The target, a nuclease from Prochlorococcus, had this sequence: MNKFFTKILILLASLFWFHSGVDAAEILQVTSSSVLLIGDHNRTYTVKLACTEITPDLEEESLKWLKKQLPRHTKVNLKPKGSVNGVLVAKVIPFDSEIDITEKYINEGLATNKC

The starting binder, a nanobody of 118 residues, had this sequence: ELQLVESGGGLVQAGGSLTVSCAASGFTDDILFEGWSRQAPGKERELVAPITSSGRTDYEDTVKGRFTISRDNAKNTLYLQMNSLKPEDTAMYYCARWVFRGGFQEYWGQGTQVTVSG

A model of the two together, with the target as the first chain:
């Protein structure tokens, strides 16, 4: 009896642990079609989307689209690709979709892959 | 003062295994990410194994299932276990830290060469 309840408690604790989302990175603001302000605990820093090219003709439409995809407090995983002039360049993967936002951009016809 | 020193590179046969290490010293800043990058001749540097401060990993597809990043916080040392090595894995391997130090900053080691023959 105790072994059965112990296994259930370990299983539930494991599920809770994996669902807690211990990575605290979140969207604070979409500042352009390819630039985000990220909150991570009490730290704030800029992220440029990796591998994402948007033509000038599509800048305004893309910015509006991206703001709709990434509202403030959206939880994201960052996959770093490097940095340029003190700005992190990363892939951005929202927790809820688990799809790189650049893939969604491309499927929408707003961006091309530039890696 | 701030140093990342890689070691453990060498020559290994295809299908073999190798572990590289990165000893860090002088860092007092908040670490956002750390990880392993590699640069093969004639190619751009590629971050293959990042690890977050919470321990979450996001391996590149080309190494997923073969490479394992791990961290020993007591020794301030980062490891990359590389299994099932292929000639395509031949590269200079660099460890890196991305830290918050009055802003976002990036630090690199000098690298350690891994050569996979066969």
């Amino acid at each position: 009896m105790n072994k059965f309840f112990t296994k259930i408690l370990i299983l539930l604790a494991s599920l809770f642990w994996f669902h807690s989302g211990v990575d605290a990175a979140e969207i604070l603001q979409v500042t352009s079609s390819s630039v985000l302000l990220i909150g991570d605990h009490n730290r704030t820093y800029t992220v440029k989307l990796a591998c994402t090219e948007i033509t000038p003709d599509l800048e305004e439409e893309s910015l509006k689209w991206l703001k709709k995809q990434l509202p403030r407090h959206t939880k994201v995983n960052l996959k770093p690709k490097g940095s340029v002039n003190g700005v992190l360049v990363a892939k951005v993967i929202p927790f809820d979709s688990e799809i790189d936002i650049t893939e969604k951009y491309i499927n929408e016809g707003l961006a091309t892959n530039k890696c | 003062e701030l140093q990342l020193v890689e070691s453990g590179g060498g020559l290994v046969q295809a299908g073999g295994s190798l572990t590289v290490s990165c000893a860090a010293s002088g860092f007092t800043d908040d670490i956002l990410f750390e990880g392993w990058s590699r640069q093969a001749p004639g190619k751009e540097r590629e971050l293959v194994a990042p690890i977050t401060s919470s321990g979450r990993t996001d391996y590149e597809d080309t190494v997923k299932g073969r490479f394992t990043i791990s961290r020993d916080n007591a020794k301030n040392t980062l490891y990359l276990q590389m299994n099932s090595l292929k000639p395509e894995d031949t590269a200079m391997y660099y460890c890196a830290r991305w830290v918050f130090r009055g802003g976002f900053q990036e630090y690199w080691g000098q690298g350690t060469q891994v050569t996979v023959s066969g």

The site lay mostly on strands of the target, taking in Arg43 to Tyr45, Lys79 to Ser83, Val87 and Leu88, along with Gly86 in a loop. The nanobody met it with its binding loops (CDR1, CDR2 and CDR3) and part of its framework. Numbering is sequential along each chain and follows no antibody scheme. Nothing here was measured: every structure and every effect on binding was computed. Each trial made substitutions in the best design so far and was compared with it.

For binding to the target, p.Phe104Asn was predicted to be detrimental. Phe104, in the binder's CDR3, had rested against the target's Ser83, Gly86, Val87 and Leu88, whereas asparagine only grazed Tyr45, Thr46, Gly86 and Leu88. A small polar amide was probably a poor cover for this largely nonpolar patch. Phenylalanine was kept.

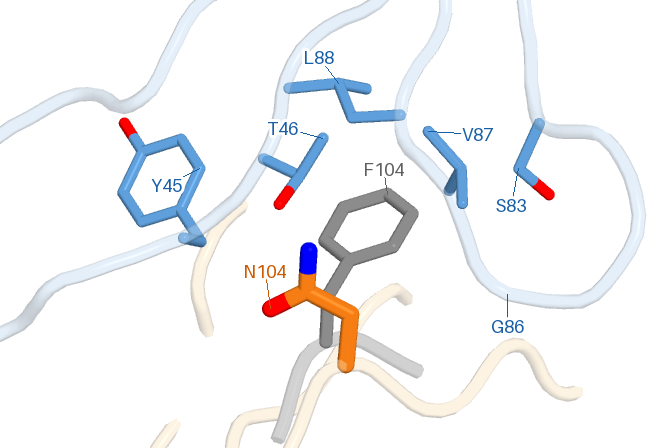
The binder's p.Phe104Asn is shown with the old side chain in gray, the new one in orange, and target residues including Ser83, Gly86, Val87 and Leu88 in blue. In every panel, a dashed line is a polar contact in that particular model; the text goes by what most predictions agree on, which may be fewer bonds.

The p.Phe100Gln variant showed poorer predicted binding and was set aside. Phe100, also in CDR3, had packed against the target's Arg43, while glutamine made only faint contact with Arg43 and Thr44. An aromatic ring can lie along an arginine's carbon chain or its flat, charged tip, and a flexible amide presumably could not supply the same broad surface.

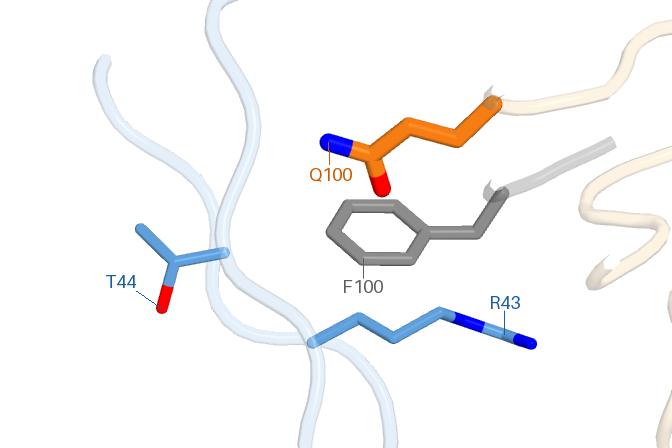
The binder's p.Phe100Gln is shown beside target residues Arg43 and Thr44.

With p.Phe104Tyr, predicted binding went down. Tyrosine still covered the target's Gly86, Val87 and Leu88 but no longer packed against Ser83, while the binder's Phe100 gained contact with target Thr44. Tyrosine differs from phenylalanine only by a hydroxyl, which may have been costly to draw out of water without a hydrogen-bond partner. The starting design stayed in place.

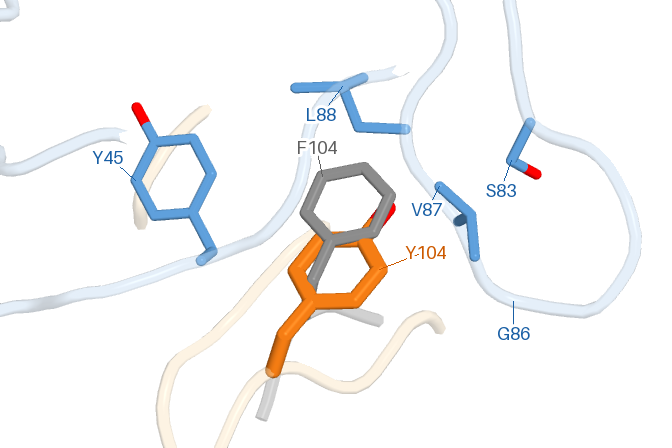
The binder's p.Phe104Tyr is shown with target residues Ser83, Gly86, Val87 and Leu88.

The p.Leu32Gln change seemed to hurt modelled binding and was dropped. Leu32, in CDR1, had leaned on the target's Arg43 and Tyr45, but glutamine merely brushed Asp40 and Arg43. The binder's Phe104 also traded target Val87 for Tyr45. The likeliest cost was the loss of leucine's nonpolar contact with the Tyr45 ring.

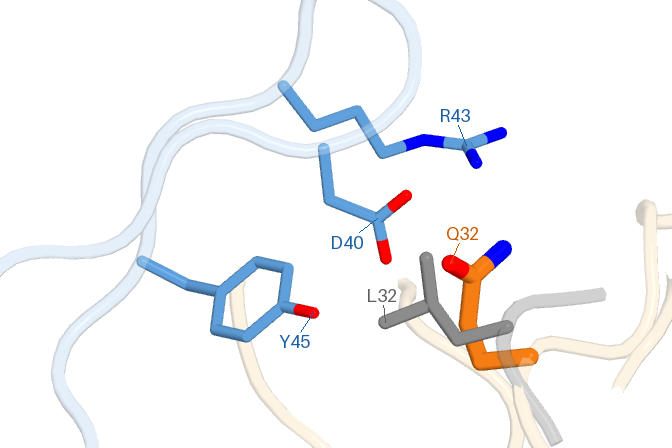
The binder's p.Leu32Gln is shown near target residues Asp40, Arg43 and Tyr45.

For binding, p.Glu106Ile was computed to be detrimental. Glu106, in CDR3, had formed a hydrogen bond with the target's Ser83. Isoleucine, whose side chain cannot make such a bond, hardly reached the serine, and the binder's Phe104 again exchanged target Val87 for Tyr45. This spot appeared to need a polar partner, and glutamate was retained.

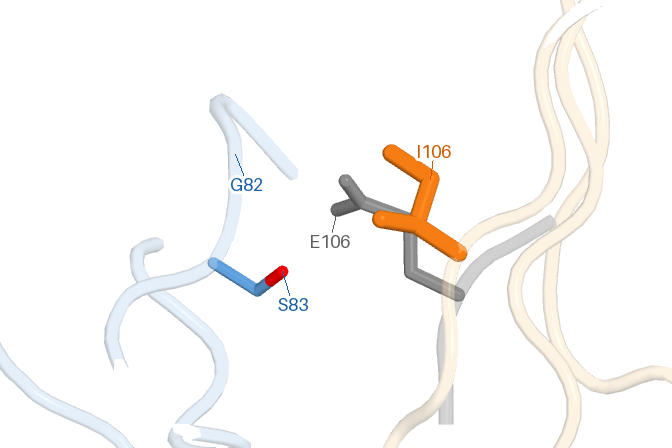
The binder's p.Glu106Ile is shown with target residues Gly82 and Ser83.

The p.Arg56Gln/p.Phe100Tyr variant showed better predicted binding and became the best design so far. In CDR2, Arg56 had both packed against and hydrogen-bonded to the target's Asn77, which glutamine scarcely touched. In CDR3, Tyr100 kept the old ring's contact with target Arg43, spread onto Thr44 and Tyr45, and made a hydrogen bond to the Thr44 backbone.

A hydroxyl can repay the cost of leaving water when it finds a partner, so the tyrosine offered a plausible explanation. Neither substitution was tried alone, however, and the gain could be assigned only to the pair. Both were carried forward.

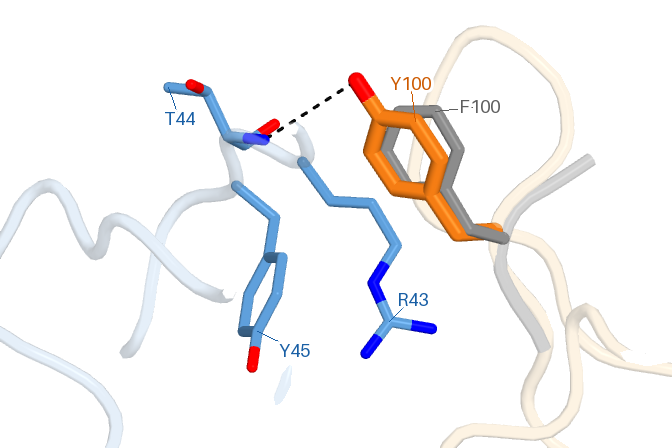
The binder's p.Phe100Tyr is shown with target residues Arg43, Thr44 and Tyr45.

With p.Leu32Trp, predicted binding went down sharply. Where leucine had met the target's Arg43 and Tyr45, tryptophan lay against Tyr45, Leu78 and Leu88 and hydrogen-bonded to Asp40, while the binder's Phe104 lost target Val87. These contacts did not readily explain so large a fall, though fitting the bulky ring may have strained the surrounding interface. Leucine stayed.

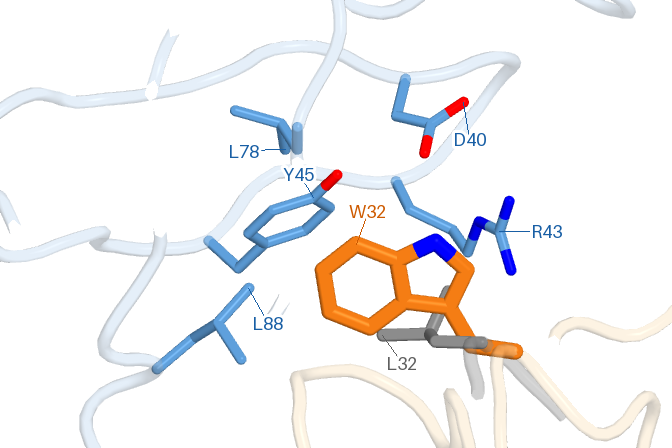
The binder's p.Leu32Trp is shown among target residues Asp40, Arg43, Tyr45, Leu78 and Leu88.

The p.Asp30Tyr change seemed to help predicted binding and was carried forward. Asp30, in CDR1, had been only at the fringe of the target's Arg43, despite their opposite charges. Tyrosine packed against that arginine, while the binder's Leu32 gave up its own contact with it. A ring that reached the arginine was apparently worth more than a negative charge that formed no salt bridge.

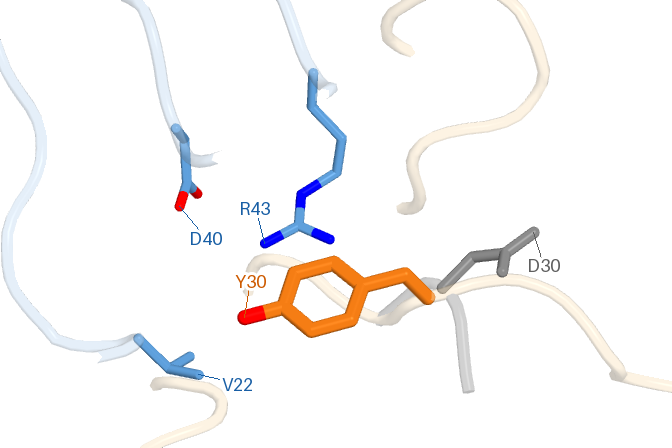
The binder's p.Asp30Tyr is shown with target residues Val22, Asp40 and Arg43.

For binding to the target, p.Phe104Leu was predicted to be beneficial, and it joined the best design so far. Leucine kept the ring's contacts with the target's Gly86 and Leu88 but let go of Ser83 and Val87. A smaller footprint does not by itself explain an improvement. Perhaps the compact side chain settled more comfortably on the patch while keeping it covered by hydrocarbon.

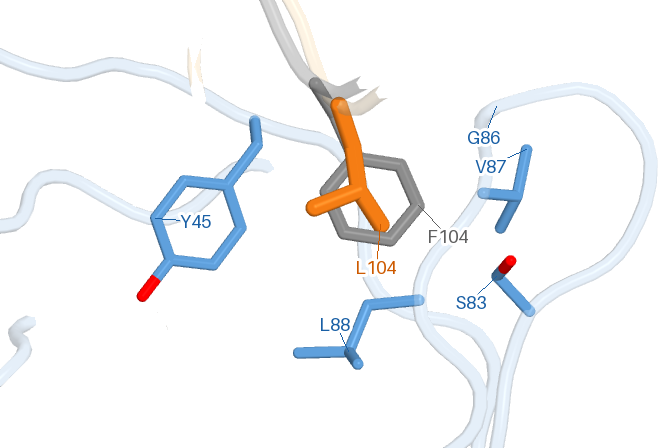
The binder's p.Phe104Leu is shown beside target residues Ser83, Gly86, Val87 and Leu88.

The p.Phe33Thr variant showed much poorer predicted binding and was discarded. By this stage Phe33, in CDR1, lay across the target's Pro80, Gly82 and Leu88, of which threonine reached only Pro80. Neighboring contacts shifted too: the binder's Trp98 lost its hydrogen bond to target Ser83, and its Leu104 exchanged target Gly86 for Tyr45. Glycine leaves room for a broad ring to approach a strand, and threonine probably left that space unfilled.

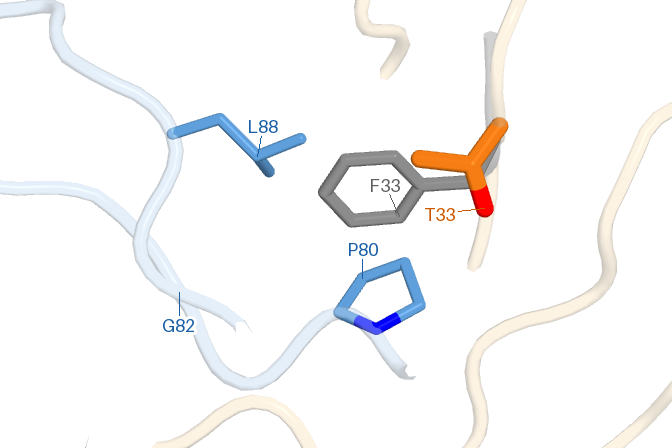
The binder's p.Phe33Thr is shown with target residues Pro80, Gly82 and Leu88.

With p.Tyr100Gln/p.Glu106Val, computed binding went down, and neither substitution was kept. Tyr100 had packed against the target's Arg43 and Tyr45 and bonded to the Thr44 backbone, whereas glutamine only skimmed Tyr45. Valine lost the hydrogen bond from Glu106 to target Ser83. New contacts from the binder's Leu32 and Asp58 to target Leu88 and Lys79, respectively, evidently did not compensate. The result agreed with the earlier single substitutions at both CDR3 positions.

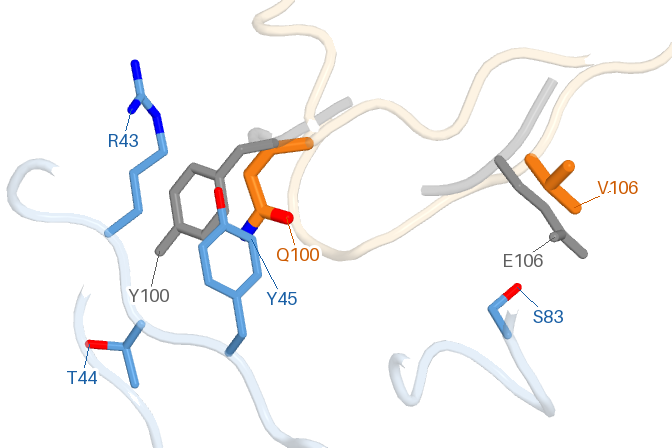
The binder's p.Tyr100Gln/p.Glu106Val is shown with target residues Arg43, Thr44, Tyr45 and Ser83.

The p.Tyr100Thr/p.Glu106Ser change seemed to hurt predicted binding badly and was rejected. Threonine held on to the target's Tyr45 but lost Arg43 and the bond to the Thr44 backbone. Serine can form hydrogen bonds, yet it hardly touched target Ser83, probably because it is much shorter than glutamate. The binder's Leu32 and Asp58 gained the same contacts as in the previous trial. How the cost divided between the substitutions remained unknown.

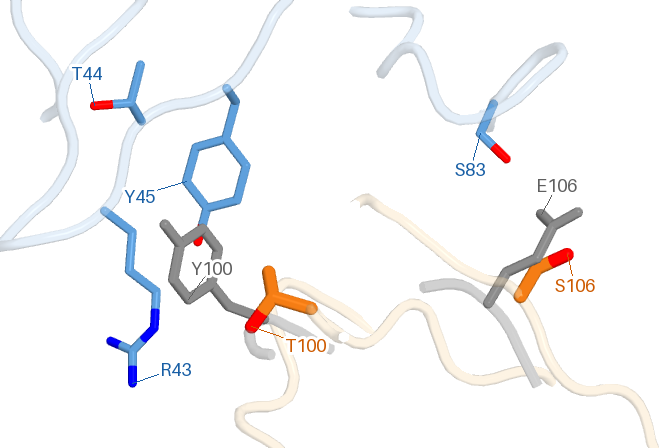
The binder's p.Tyr100Thr/p.Glu106Ser is shown beside target residues Arg43, Thr44, Tyr45 and Ser83.

For binding, p.Phe33Val was modelled as detrimental, so phenylalanine remained. Like threonine, valine kept the target's Pro80, lost Gly82 and Leu88, and brought similar shifts at the binder's Trp98 and Leu104. The penalty was smaller, though. Since valine has nearly the shape of threonine, with a methyl in place of the hydroxyl, the comparison suggested that both size and nonpolar character mattered here.

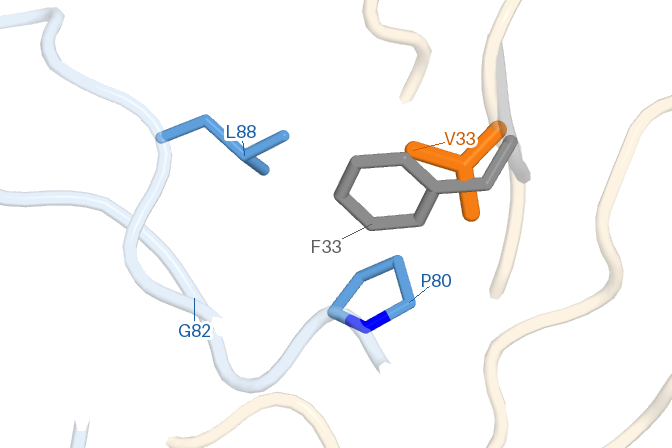
The binder's p.Phe33Val is shown near target residues Pro80, Gly82 and Leu88.

The p.Leu104Asp/p.Glu106Asp variant showed far poorer predicted binding and was not kept. Leu104 had covered the target's Gly86 and Leu88, and Glu106 had bonded to target Ser83. The variant could not be placed reliably on the target, so its contacts were unknown. A charge facing a nonpolar patch and a shortened reach toward the serine were both possible causes.

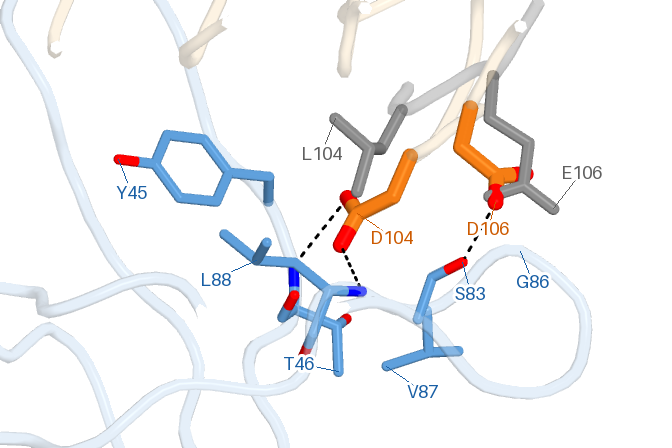
The binder's p.Leu104Asp/p.Glu106Asp is shown with target residues including Ser83, Gly86 and Leu88.

With p.Phe33Tyr/p.Trp98Leu, predicted binding stayed roughly put, and the best design so far was unchanged. Tyr33 retained the target's Pro80 and Leu88 but not Gly82. In CDR3, Trp98 had rested on target Gly82 and bonded to Ser83, whereas leucine packed against Ser83 and Leu88. The binder's Leu47, Asp58 and Leu104 also gained contacts. Either both substitutions were tolerated, or one offset the other.

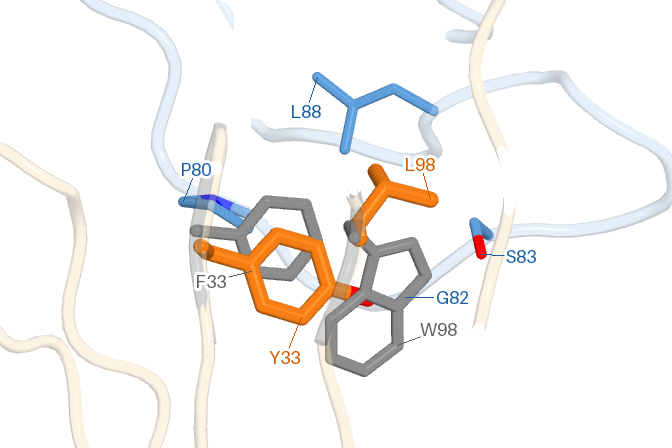
The binder's p.Phe33Tyr/p.Trp98Leu is shown with target residues Pro80, Gly82, Ser83 and Leu88.

The p.Leu104His change seemed to hurt modelled binding severely, and leucine was kept. Histidine preserved contact with the target's Gly86 and Leu88, added Val87, and hydrogen-bonded to the Gly86 backbone. Elsewhere, however, the binder's Phe33 and Thr52 came away from target Gly82 and Pro80, respectively, and its Trp98 lost the bond to Ser83. The polar ring may have been costly to bury, and may have won its local contacts at the expense of the wider fit.

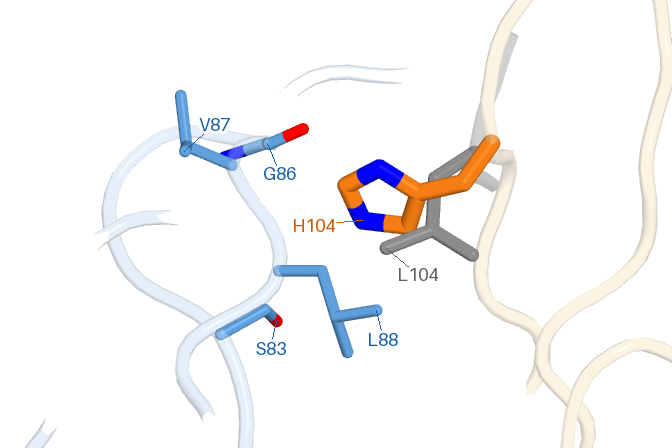
The binder's p.Leu104His is shown among target residues Ser83, Gly86, Val87 and Leu88.

For binding to the target, p.Tyr30Leu/p.Phe33Met was predicted to be strongly detrimental. In the best design so far, Tyr30 both packed against and hydrogen-bonded to the target's Arg43, while Phe33 spanned target Pro80, Gly82 and Leu88. No trustworthy arrangement of the new complex emerged. Nonpolar side chains apparently could not replace both CDR1 rings at once, although their separate effects were unresolved. Both rings stayed.

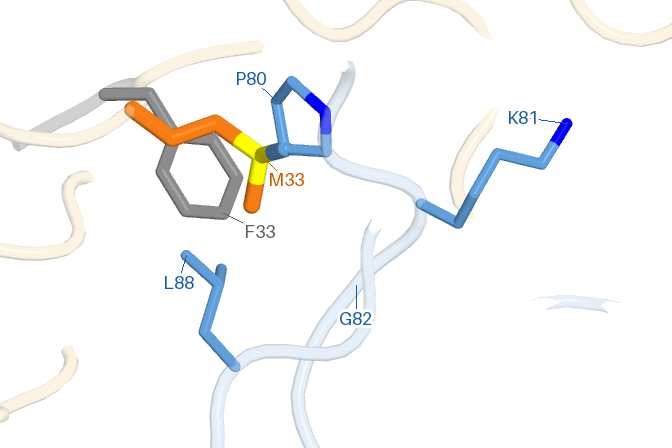
The binder's p.Phe33Met is shown with target residues Pro80, Lys81, Gly82 and Leu88.

The p.Leu32Ile variant showed essentially unchanged predicted binding and was not adopted. Isoleucine met the target's Tyr45 as leucine had. The binder's Tyr30 gained hydrogen bonds to target Asp40 and His41, but its Tyr100 lost hold of target Thr44 and Tyr45, and its Glu60 lost a salt bridge to target Lys81. Set beside glutamine and tryptophan, this suggested that position 32 suited a medium-sized nonpolar side chain.

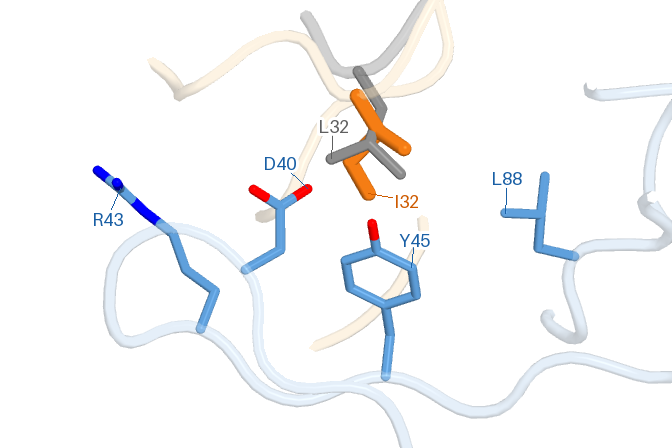
The binder's p.Leu32Ile is shown near target residues Asp40, Arg43, Tyr45 and Leu88.

With p.Tyr30Gln/p.Leu104Tyr, predicted binding went down steeply, and the pair was dropped. Gln30 kept only a glancing contact with the target's Arg43, while Tyr104 added target Val87 to the Gly86 and Leu88 that leucine had covered. The binder also lost its Phe33 contact with target Gly82 and the hydrogen bonds from its Trp98 and Tyr100. Earlier trials had favored tyrosine at position 30 and disfavored it at 104, so both substitutions may have contributed.

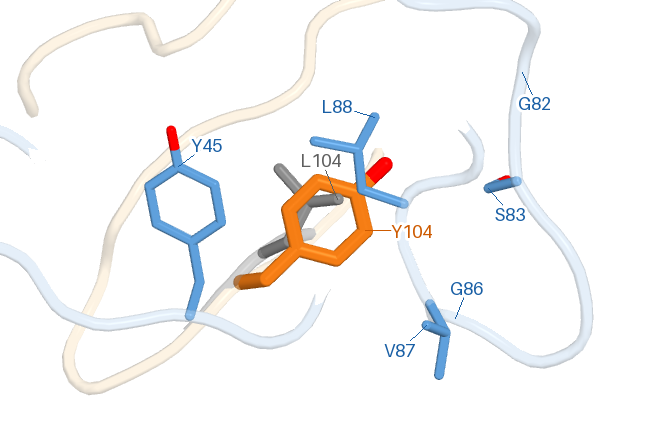
The binder's p.Leu104Tyr is shown with target residues including Gly86, Val87 and Leu88.

The best design overall carried p.Asp30Tyr/p.Arg56Gln/p.Phe100Tyr/p.Phe104Leu. It was predicted to bind far better than the starting nanobody, and its interface was modelled with confidence.

Its sequence was: ELQLVESGGGLVQAGGSLTVSCAASGFTDYILFEGWSRQAPGKERELVAPITSSGQTDYEDTVKGRFTISRDNAKNTLYLQMNSLKPEDTAMYYCARWVYRGGLQEYWGQGTQVTVSG

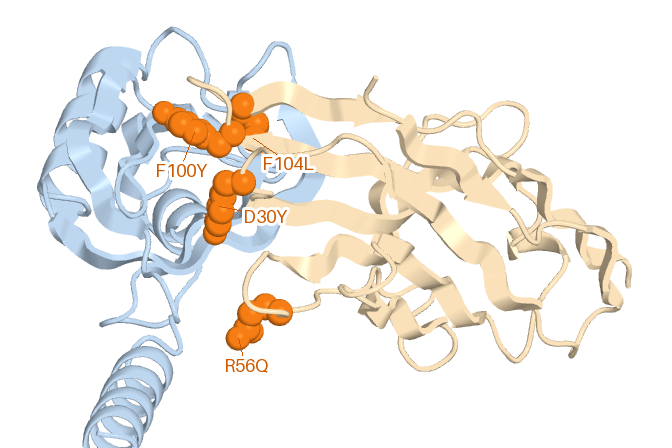
The whole final complex is shown with the target in pale blue, the binder in pale orange, and the side chains that differ from the start as orange spheres.

Against this target, the predictions favored aromatic rings around its Arg43, supplied by the binder's Tyr30 and Tyr100. The latter also reached target Tyr45 and the Thr44 backbone, though its advantage over phenylalanine was never separated from p.Arg56Gln. They favored leucine or isoleucine at binder position 32 against target Tyr45, an aromatic ring at 33 over target Pro80 and Leu88, and leucine at 104 against target Gly86 and Leu88. At 106 they favored glutamate, which could reach target Ser83 with a hydrogen bond. The binder's Trp98 was replaceable in the one pairing tried, and its Leu47, Thr52 and Glu60 met target Pro80 or Lys81 but were never varied.

The predictions argued against polar side chains at binder position 104, small ones at 33, bulky or polar ones at 32, and giving up the rings at 30 and 100 or the hydrogen bond at 106. They also favored a side chain that suited its patch over one that simply touched more of the target: tryptophan at 32 and histidine at 104 each added contacts, yet both were predicted to bind far worse.